# An antibody Fv against a WGR domain-containing protein

The surface covered by this antibody Fv belongs to a WGR domain-containing protein from Epsilonproteobacteria. It combines strands bearing arginines and tyrosines with a lysine-rich helix that also presents leucine and phenylalanine side chains. All structures here were computed, so every effect on binding is a prediction rather than a measurement.

Target sequence: MQFHQRMQRATKENNIRYYEIEISKNLFGDYFIERTYGSIKYKSFTGKRVNYFSSKDEALLFFEKIVKLKEKRGYKIHLD

Starting binder: VH: EVQLVQSGAEVKKPGSSVKVSCKASGYPFTVDDMHWVRQAPGQSLEWIGYIDPEEKETDYNQKFKNRATLTVDNPTNTAYMELSSLRSEDTAFYYCVNDDGFIEYWGQGTLVTVSS VL: DIQLTQSPSTLSASVGDRVTITCRASESVRDNYINYLTWFQQKPGKAPKLLMYAGSRLASGVPSRFSGSGSGTEFTLTISSLQPDDFATYYCQQDLDDPISFGQGTKVEVK

Predicted complex (target, then binder):
Amino acid sequence: MQFHQRMQRATKENNIRYYEIEISKNLFGDYFIERTYGSIKYKSFTGKRVNYFSSKDEALLFFEKIVKLKEKRGYKIHLD
Amino acid sequence: EVQLVQSGAEVKKPGSSVKVSCKASGYPFTVDDMHWVRQAPGQSLEWIGYIDPEEKETDYNQKFKNRATLTVDNPTNTAYMELSSLRSEDTAFYYCVNDDGFIEYWGQGTLVTVSS
Amino acid sequence: DIQLTQSPSTLSASVGDRVTITCRASESVRDNYINYLTWFQQKPGKAPKLLMYAGSRLASGVPSRFSGSGSGTEFTLTISSLQPDDFATYYCQQDLDDPISFGQGTKVEVK
Repeated sequence: MQFHQRMQRATKENNIRYYEIEISKNLFGDYFIERTYGSIKYKSFTGKRVNYFSSKDEALLFFEKIVKLKEKRGYKIHLD
Repeated sequence: EVQLVQSGAEVKKPGSSVKVSCKASGYPFTVDDMHWVRQAPGQSLEWIGYIDPEEKETDYNQKFKNRATLTVDNPTNTAYMELSSLRSEDTAFYYCVNDDGFIEYWGQGTLVTVSS
Repeated sequence: DIQLTQSPSTLSASVGDRVTITCRASESVRDNYINYLTWFQQKPGKAPKLLMYAGSRLASGVPSRFSGSGSGTEFTLTISSLQPDDFATYYCQQDLDDPISFGQGTKVEVK
């Protein structure tokens, strides 16, 4: 099962920054988190980072920790 | 692999300033916060603050708020920590630390010695 | 601000000993089901190395002789059979609330 969360934050100069976090499982059974961030002003993301985990529980814990971190930085969960 | 390479040791006089650099590689520099932590010889670790390289937002441990300045140069993937009005008790190893969800990847440390 | 207090400050032990280090937080570092408590290992002249996170989860590459337990305000790091590589200083750290804070450290040294 995959988990996905989009978070957004208004910044200066009428910009909205987004941060997307997704847990996926590859064909070899490894769990990984893909984090993508950018601005809604542009078609493509600014950057992306991937972290790998040996278990779903470890990936879920990391996912929740990142969401908490981004909330501390002013991001809010976004529902489209 | 994430690498954080810091500038070399510095010897400073009281009242002066120091600027330590930290060059990052192995990850997209602007995606995660950069923290600065110091450790006086034989003592515990002390958090100085963080910078978000994308938004240039900073926050500081209140102890350092009026003396520490965190900056970045995104084209060179480099973070800087400047500490002003140095005192002998500022003698410490200064570390940059990449926060990828944890305070995980540390630079090698920069010894700053403050003595007359 | 959340303060972390470790005990003991220094511990003398021999290879093969079971070693237990505690970390007590002035306020709970638990939010929802997650404990925001990390353990680092530091050897002389080196930066700290991530050892455990979330109070009980081993970091990648950390031997299974390390284990963690506890929740909220009280946490324990255990080394089940001390090895020569384990003589080091251990720090707990919280990142639930800013400022991020560290325990004062526990030095594990040769008896």

The prefixes H: and L: mark the binder's heavy and light chains, and unprefixed residues belong to the target. Numbering is sequential along each chain.

In the starting design, the heavy-chain loops reached R17, R35, Y37 and R49 on the strands, along with F62, K65 and R73 on the helix. The light chain lay along the helix from L61 to R73. Each variant was made from, and compared with, the best design so far, called the baseline.

## H:E54→L/H:D99→L

The predicted verdict on H:E54→L/H:D99→L was greatly improved binding. H:L54 gave up the glutamate's salt bridge to R17 but still lay against that arginine and also reached Y37. H:L99 settled against L69, which the aspartate had only grazed, while neighboring H:D100 gained salt bridges to R35 and R49.

Better coverage of nonpolar surface probably helped, although this variant could not separate the swaps. Both were carried into the new baseline.

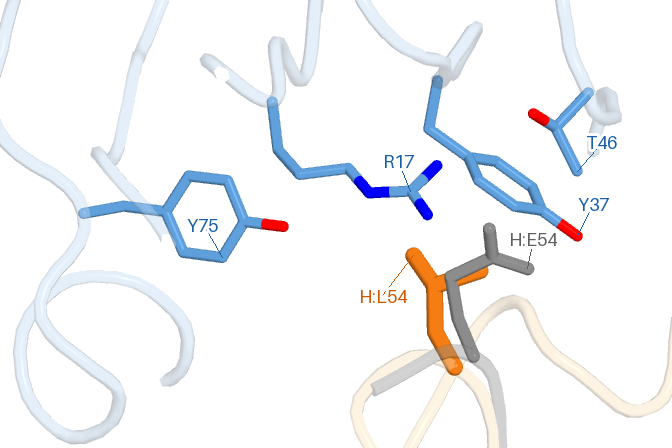
H:E54→L is shown near R17 and Y37, with the old side chain gray, the new one orange and target residues blue. Here and below, any dashes link polar atoms that lie close in one sampled model; the text follows the consensus of the predictions, so the two can differ.

## H:Y105→D/L:Y36→Q

Carrying H:Y105→D/L:Y36→Q, the binder was predicted to bind far worse than the baseline. L:Y36 had rested against K65 and K68, whereas H:Y105 had only brushed R49. The variant could not be placed reliably, so its contacts were unknown. Losing a ring that supported the lysines' hydrocarbon stems may have mattered, but either swap could have been responsible.

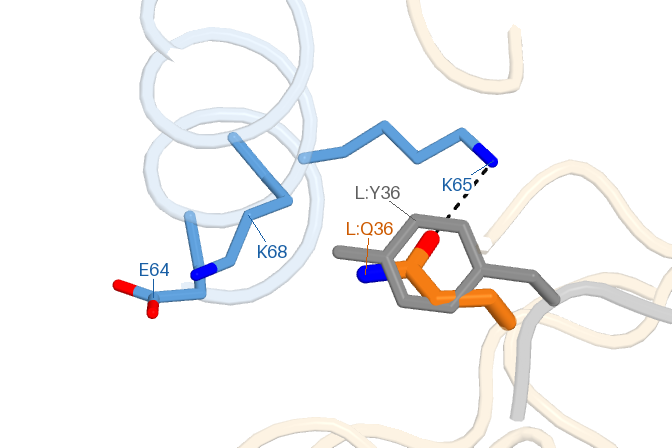
L:Y36→Q is shown with E64, K65 and K68.

## H:V31→S

When H:V31→S was modeled, the stability of the complex was essentially unaffected. Serine kept the contacts with Y37 and R49 and added a hydrogen bond to R49, but lost valine's contact with Y19 and its backbone hydrogen bond to K70. Gains and losses apparently balanced, and valine stayed.

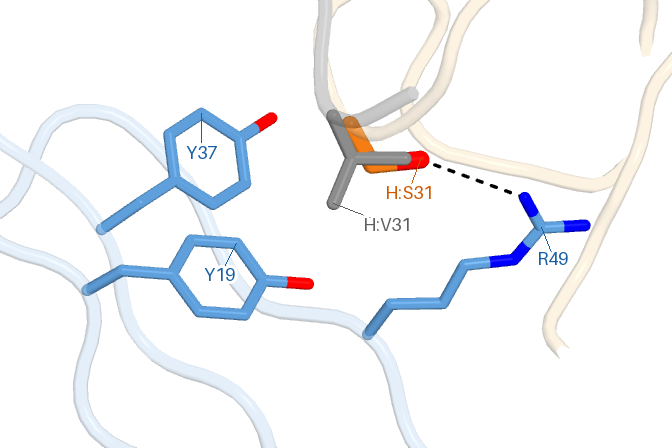
H:V31→S appears beside Y19, Y37 and R49.

## H:V31→T/H:L99→D

The H:V31→T/H:L99→D form was predicted to grip the target much less tightly. Threonine hydrogen-bonded to R49 but lost the Y19 contact and the backbone bonds to Y37 and K70. The restored aspartate scarcely reached L69, and H:D32 lost its salt bridge to R35.

Since serine had been tolerated in place of H:V31, suspicion fell on removing the leucine, though a cost from threonine could not be excluded. Neither swap was kept.

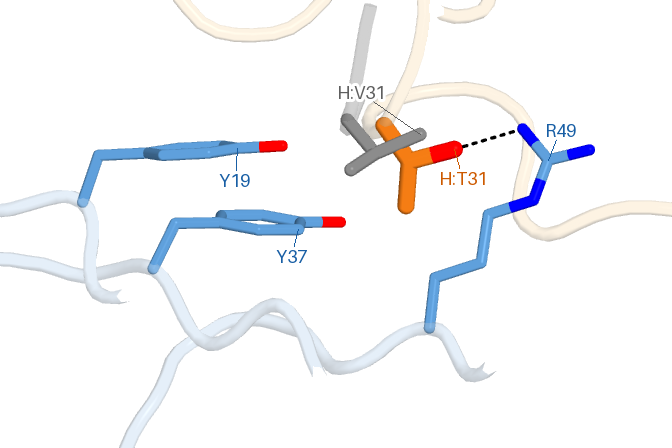
H:V31→T is drawn with Y19, Y37 and R49.

## H:Y50→K

Given H:Y50→K, predicted binding stayed about level. The tyrosine had leaned on R73, and lysine put a like charge near that arginine. Meanwhile H:E57 gained a salt bridge and a backbone hydrogen bond to R73, and H:D52 came into contact with it. These acidic neighbors may have offset the repulsion. The baseline stood.

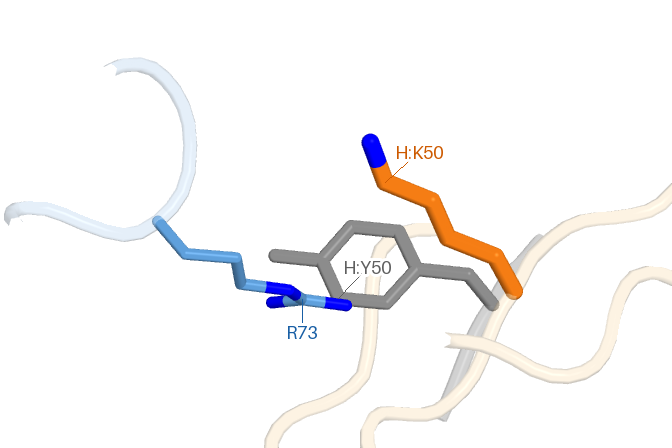
H:Y50→K is shown next to R73.

## H:N98→W

For H:N98→W, the computed verdict was improved binding. Asparagine had hydrogen-bonded to R49, and tryptophan lay against it instead. A broad aromatic ring suits arginine's flat, charged group, which plausibly outweighed the loss of R49 contacts from H:Y27 and H:V31 and of the latter's backbone bond to K70. H:W98 joined both leucines in the baseline.

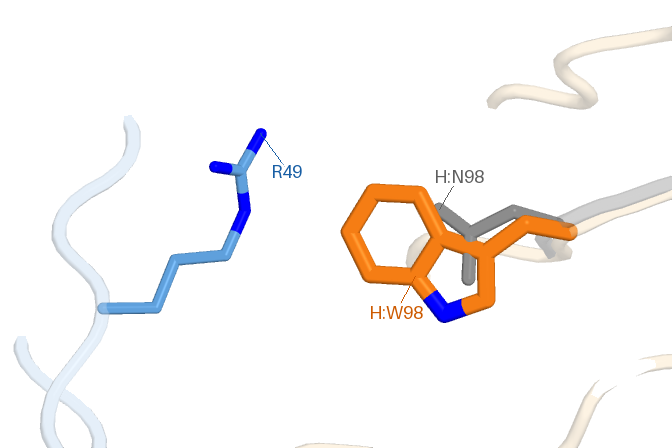
H:N98→W is shown next to R49.

## H:Y27→I/H:G101→D

With H:Y27→I/H:G101→D, the binder was expected to bind far worse than the baseline. H:Y27 had been only marginally in touch with R49, while the backbone of H:G101 had hydrogen-bonded to K65. No dependable arrangement of the new complex emerged. Aspartate may have crowded the helix or brought charge into nonpolar surroundings, but its effect was not isolated.

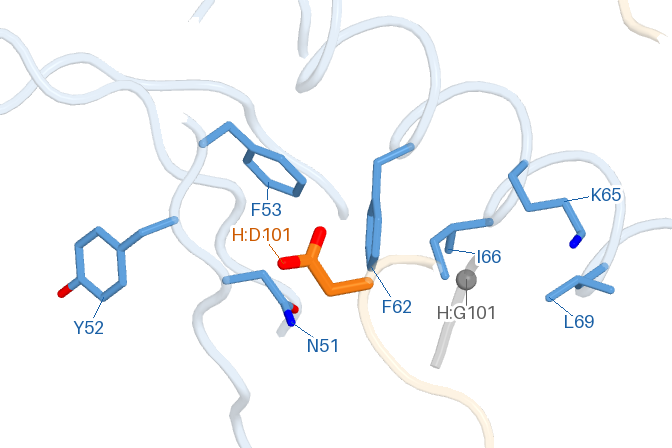
H:G101→D is laid onto the earlier design's pose, near F62, K65, I66 and L69.

## H:D33→Y/H:Y50→E

When H:D33→Y/H:Y50→E was modeled, the complex was destabilized. An acid and a ring traded places around R73, so that H:E50 supplied a salt bridge and H:Y33 only packing. L:D98 also lost its salt bridge to R73. The position of the acid seemed to matter, and the original arrangement was retained.

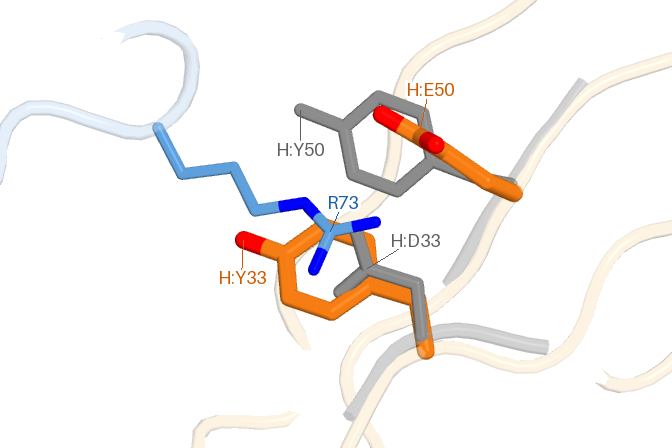
H:D33→Y/H:Y50→E is drawn with R73.

## H:G101→K

The H:G101→K form was predicted to hold the target far less tightly. Lysine reached N51, F53 and F62 and hydrogen-bonded to the backbone of Y52. However, glycine's backbone bond to K65 disappeared, as did the contacts of H:T30 with Y37 and H:P28 with R49. Making room for a long side chain probably shifted the binder at a cost that the new contacts could not repay.

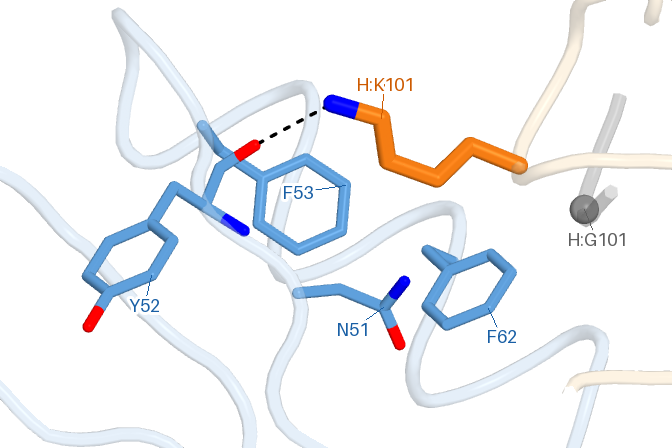
H:G101→K appears with N51, Y52, F53 and F62, the old binder laid onto the new pose.

## H:T30→K/H:G101→V

Computed binding dropped with H:T30→K/H:G101→V. Valine preserved the backbone bond to K65 and nestled against F62, K65 and I66. Lysine, however, found no lasting partner, whereas H:T30 had touched and hydrogen-bonded to Y37. That tyrosine also lost its contact with H:L54 and its bond to the H:V31 backbone. Either swap could have caused this disruption, and neither was adopted.

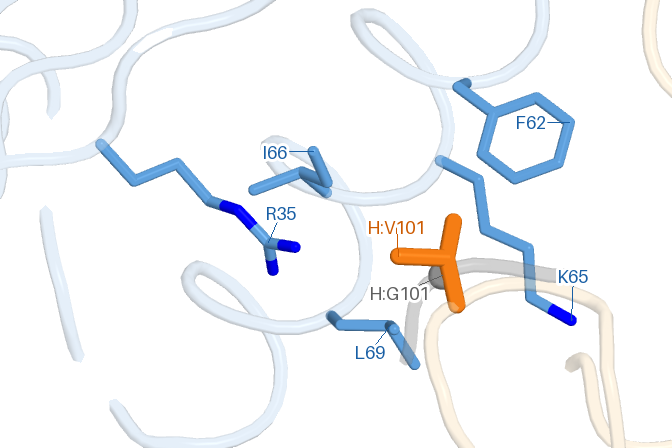
H:G101→V is shown among F62, K65, I66 and L69.

## H:D33→N/H:H35→Y

The modeled verdict on H:D33→N/H:H35→Y was reduced binding. Neutral asparagine lost the salt bridge to R73 and hardly met it at all. H:Y35 formed a hydrogen bond to R73, which histidine had only skimmed. That bond was apparently a poor substitute for a charge pair, although the larger ring may have carried its own cost.

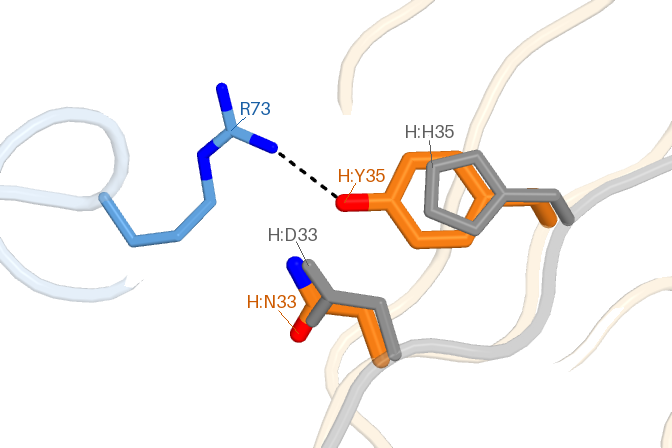
H:D33→N/H:H35→Y appears beside R73.

## H:F102→E/L:I34→H

Carrying H:F102→E/L:I34→H, the binder fell far below the baseline in predicted binding. H:F102 had covered L61, F62 and K65, and L:I34 had met L61 and E64. The variant's position on the target was too uncertain to assign contacts. Both swaps put polar groups in place of hydrophobic ones facing the helix, a likely but shared explanation.

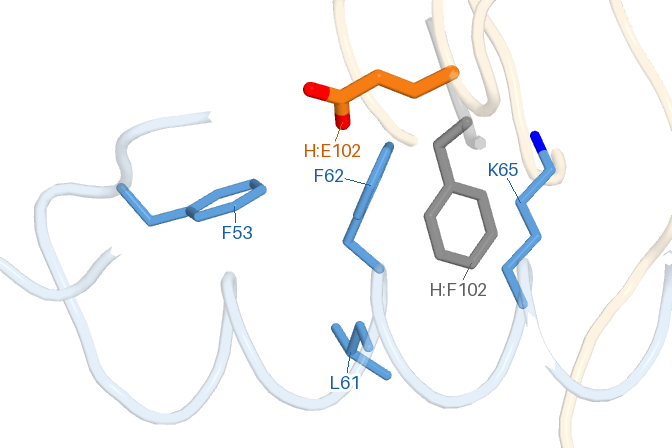
H:F102→E is drawn with F53, L61, F62 and K65.

## H:E55→W

Modeling H:E55→W left the complex about as stable as before. Glutamate had touched T11 and formed a salt bridge with R17, whereas tryptophan lay against R17 and S39. Nearby H:E57 took over the charge pairing with R17, which may explain the tolerance. The swap was not carried forward.

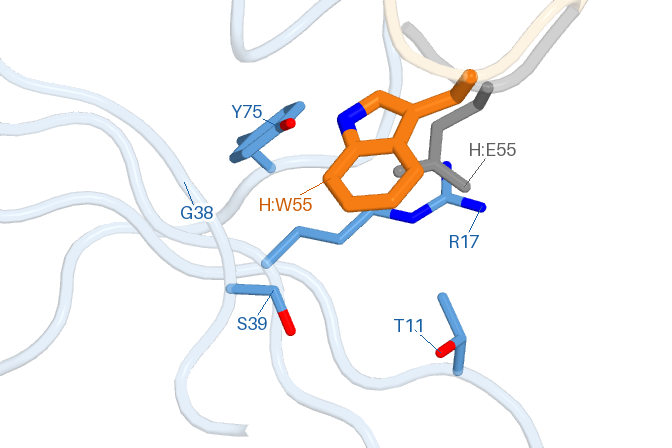
H:E55→W is shown near T11, R17 and S39.

## L:R57→W

The L:R57→W form was predicted to grip about as tightly as the baseline. Arginine had paired with E58 and touched L61. Tryptophan gave up the salt bridge but spread across D57, E58 and L61, and L:Y53 also met L61. Added packing seemingly made up for the charge pair without surpassing it, so arginine remained.

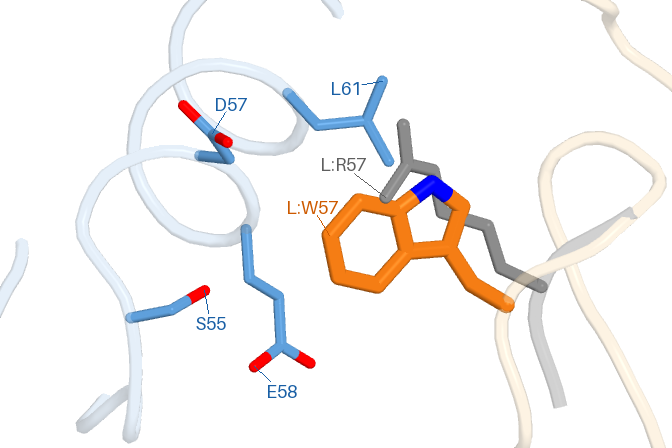
L:R57→W appears with D57, E58 and L61.

## H:E55→I

Given H:E55→I, predicted binding fell. Isoleucine kept the T11 contact but lost both the packing and the salt bridge with R17. Unlike the tryptophan variant, this one gained no replacement charge pair, suggesting that the cost lay in leaving R17 without an acidic partner.

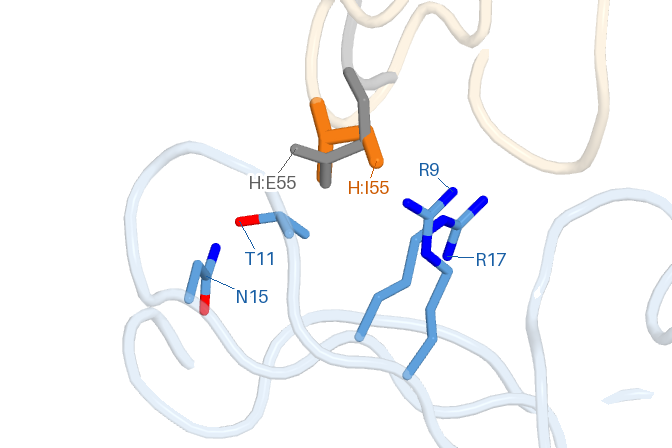
H:E55→I is drawn near T11 and R17.

## L:A54→I

The predicted verdict on L:A54→I was essentially unchanged binding. Isoleucine made fuller contact with L61 than alanine had, but L:N32 lost its hydrogen bond to E64. The effects may have canceled, and alanine was kept.

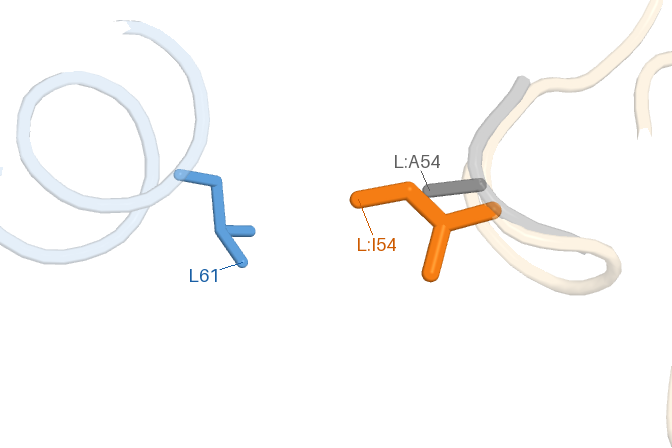
L:A54→I is shown beside L61.

## H:Y50→F

Bearing H:Y50→F, the binder was expected to bind much like the baseline. Phenylalanine rested against R73 just as tyrosine had, so the hydroxyl appeared dispensable. With lysine also tolerated earlier, this position seemed permissive. The baseline kept its tyrosine.

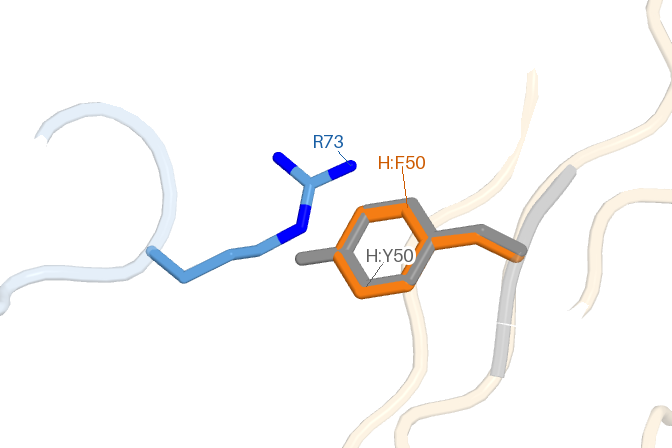
H:Y50→F is shown beside R73.

## H:L54→E/H:E55→L

When H:L54→E/H:E55→L was modeled, the stability of the complex was little affected, and the baseline stood. The salt bridge to R17 moved to H:E54, which lacked leucine's Y37 contact, while H:L55 maintained packing with T11 and R17. Apparently R17 could accept an acid from either position.

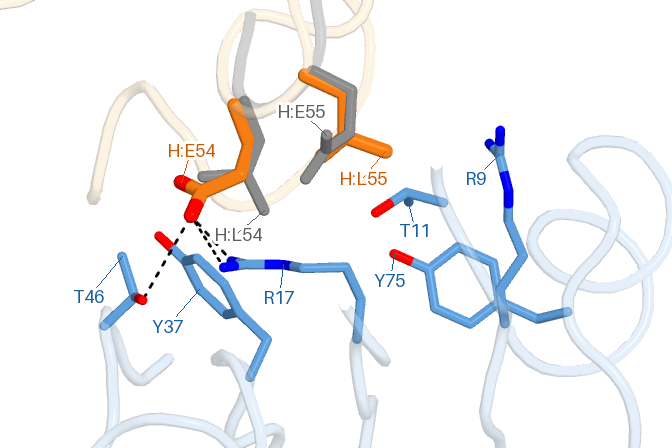
H:L54→E/H:E55→L is drawn with T11, R17 and Y37.

## The design carrying H:E54→L/H:N98→W/H:D99→L

The best design overall combined H:E54→L/H:N98→W/H:D99→L with an unchanged light chain. It was predicted to bind far better than the starting design, and its interface was modeled with confidence.

Final binder: VH: EVQLVQSGAEVKKPGSSVKVSCKASGYPFTVDDMHWVRQAPGQSLEWIGYIDPLEKETDYNQKFKNRATLTVDNPTNTAYMELSSLRSEDTAFYYCVWLDGFIEYWGQGTLVTVSS VL: DIQLTQSPSTLSASVGDRVTITCRASESVRDNYINYLTWFQQKPGKAPKLLMYAGSRLASGVPSRFSGSGSGTEFTLTISSLQPDDFATYYCQQDLDDPISFGQGTKVEVK

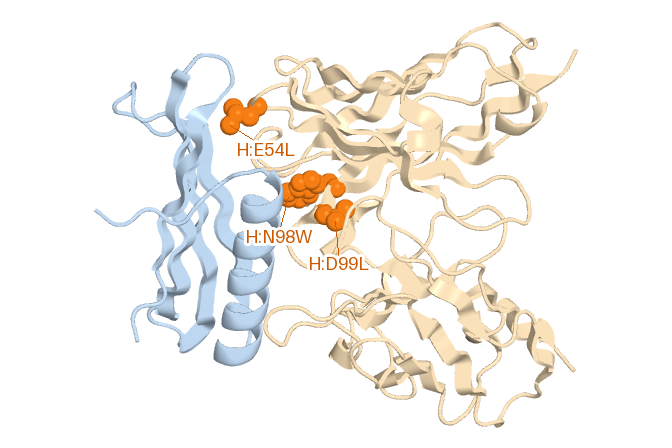
The whole final complex is shown with the target pale blue, the binder pale orange and the side chains changed by H:E54→L/H:N98→W/H:D99→L as orange spheres.

## What this target wants from a binder

The predictions favored well-placed acids facing the target's basic residues. H:D33 and L:D98 paired with R73, and both variants that replaced H:D33 fared worse, though each included another swap. R17 appeared to need an acid, whether from H:E55, H:E54 or H:E57. The final model also paired H:D100 with R35 and R49, H:D32 with K70, L:D31 with K68 and L:D95 with K65, but those acids were never varied.

Among these charges, the predictions favored aromatic and hydrophobic side chains. H:W98 against R49 was the only improvement traced to a single swap. Paired swaps supported H:L99 against L69 and, less directly, H:F102, L:I34 and L:Y36 along the helix. H:T30 and H:V31 held Y37 through packing and hydrogen bonds, while the separate value of H:L54 remained unresolved.

The predictions argued against putting polar groups in place of the hydrophobic helix contacts, and against enlarging H:G101. Every variant that replaced this glycine lost ground, although only lysine was tested alone. Extra bulk at L:A54 or L:R57 and the single swaps at H:Y50 brought no clear gain: a new contact had to be weighed against whatever it displaced.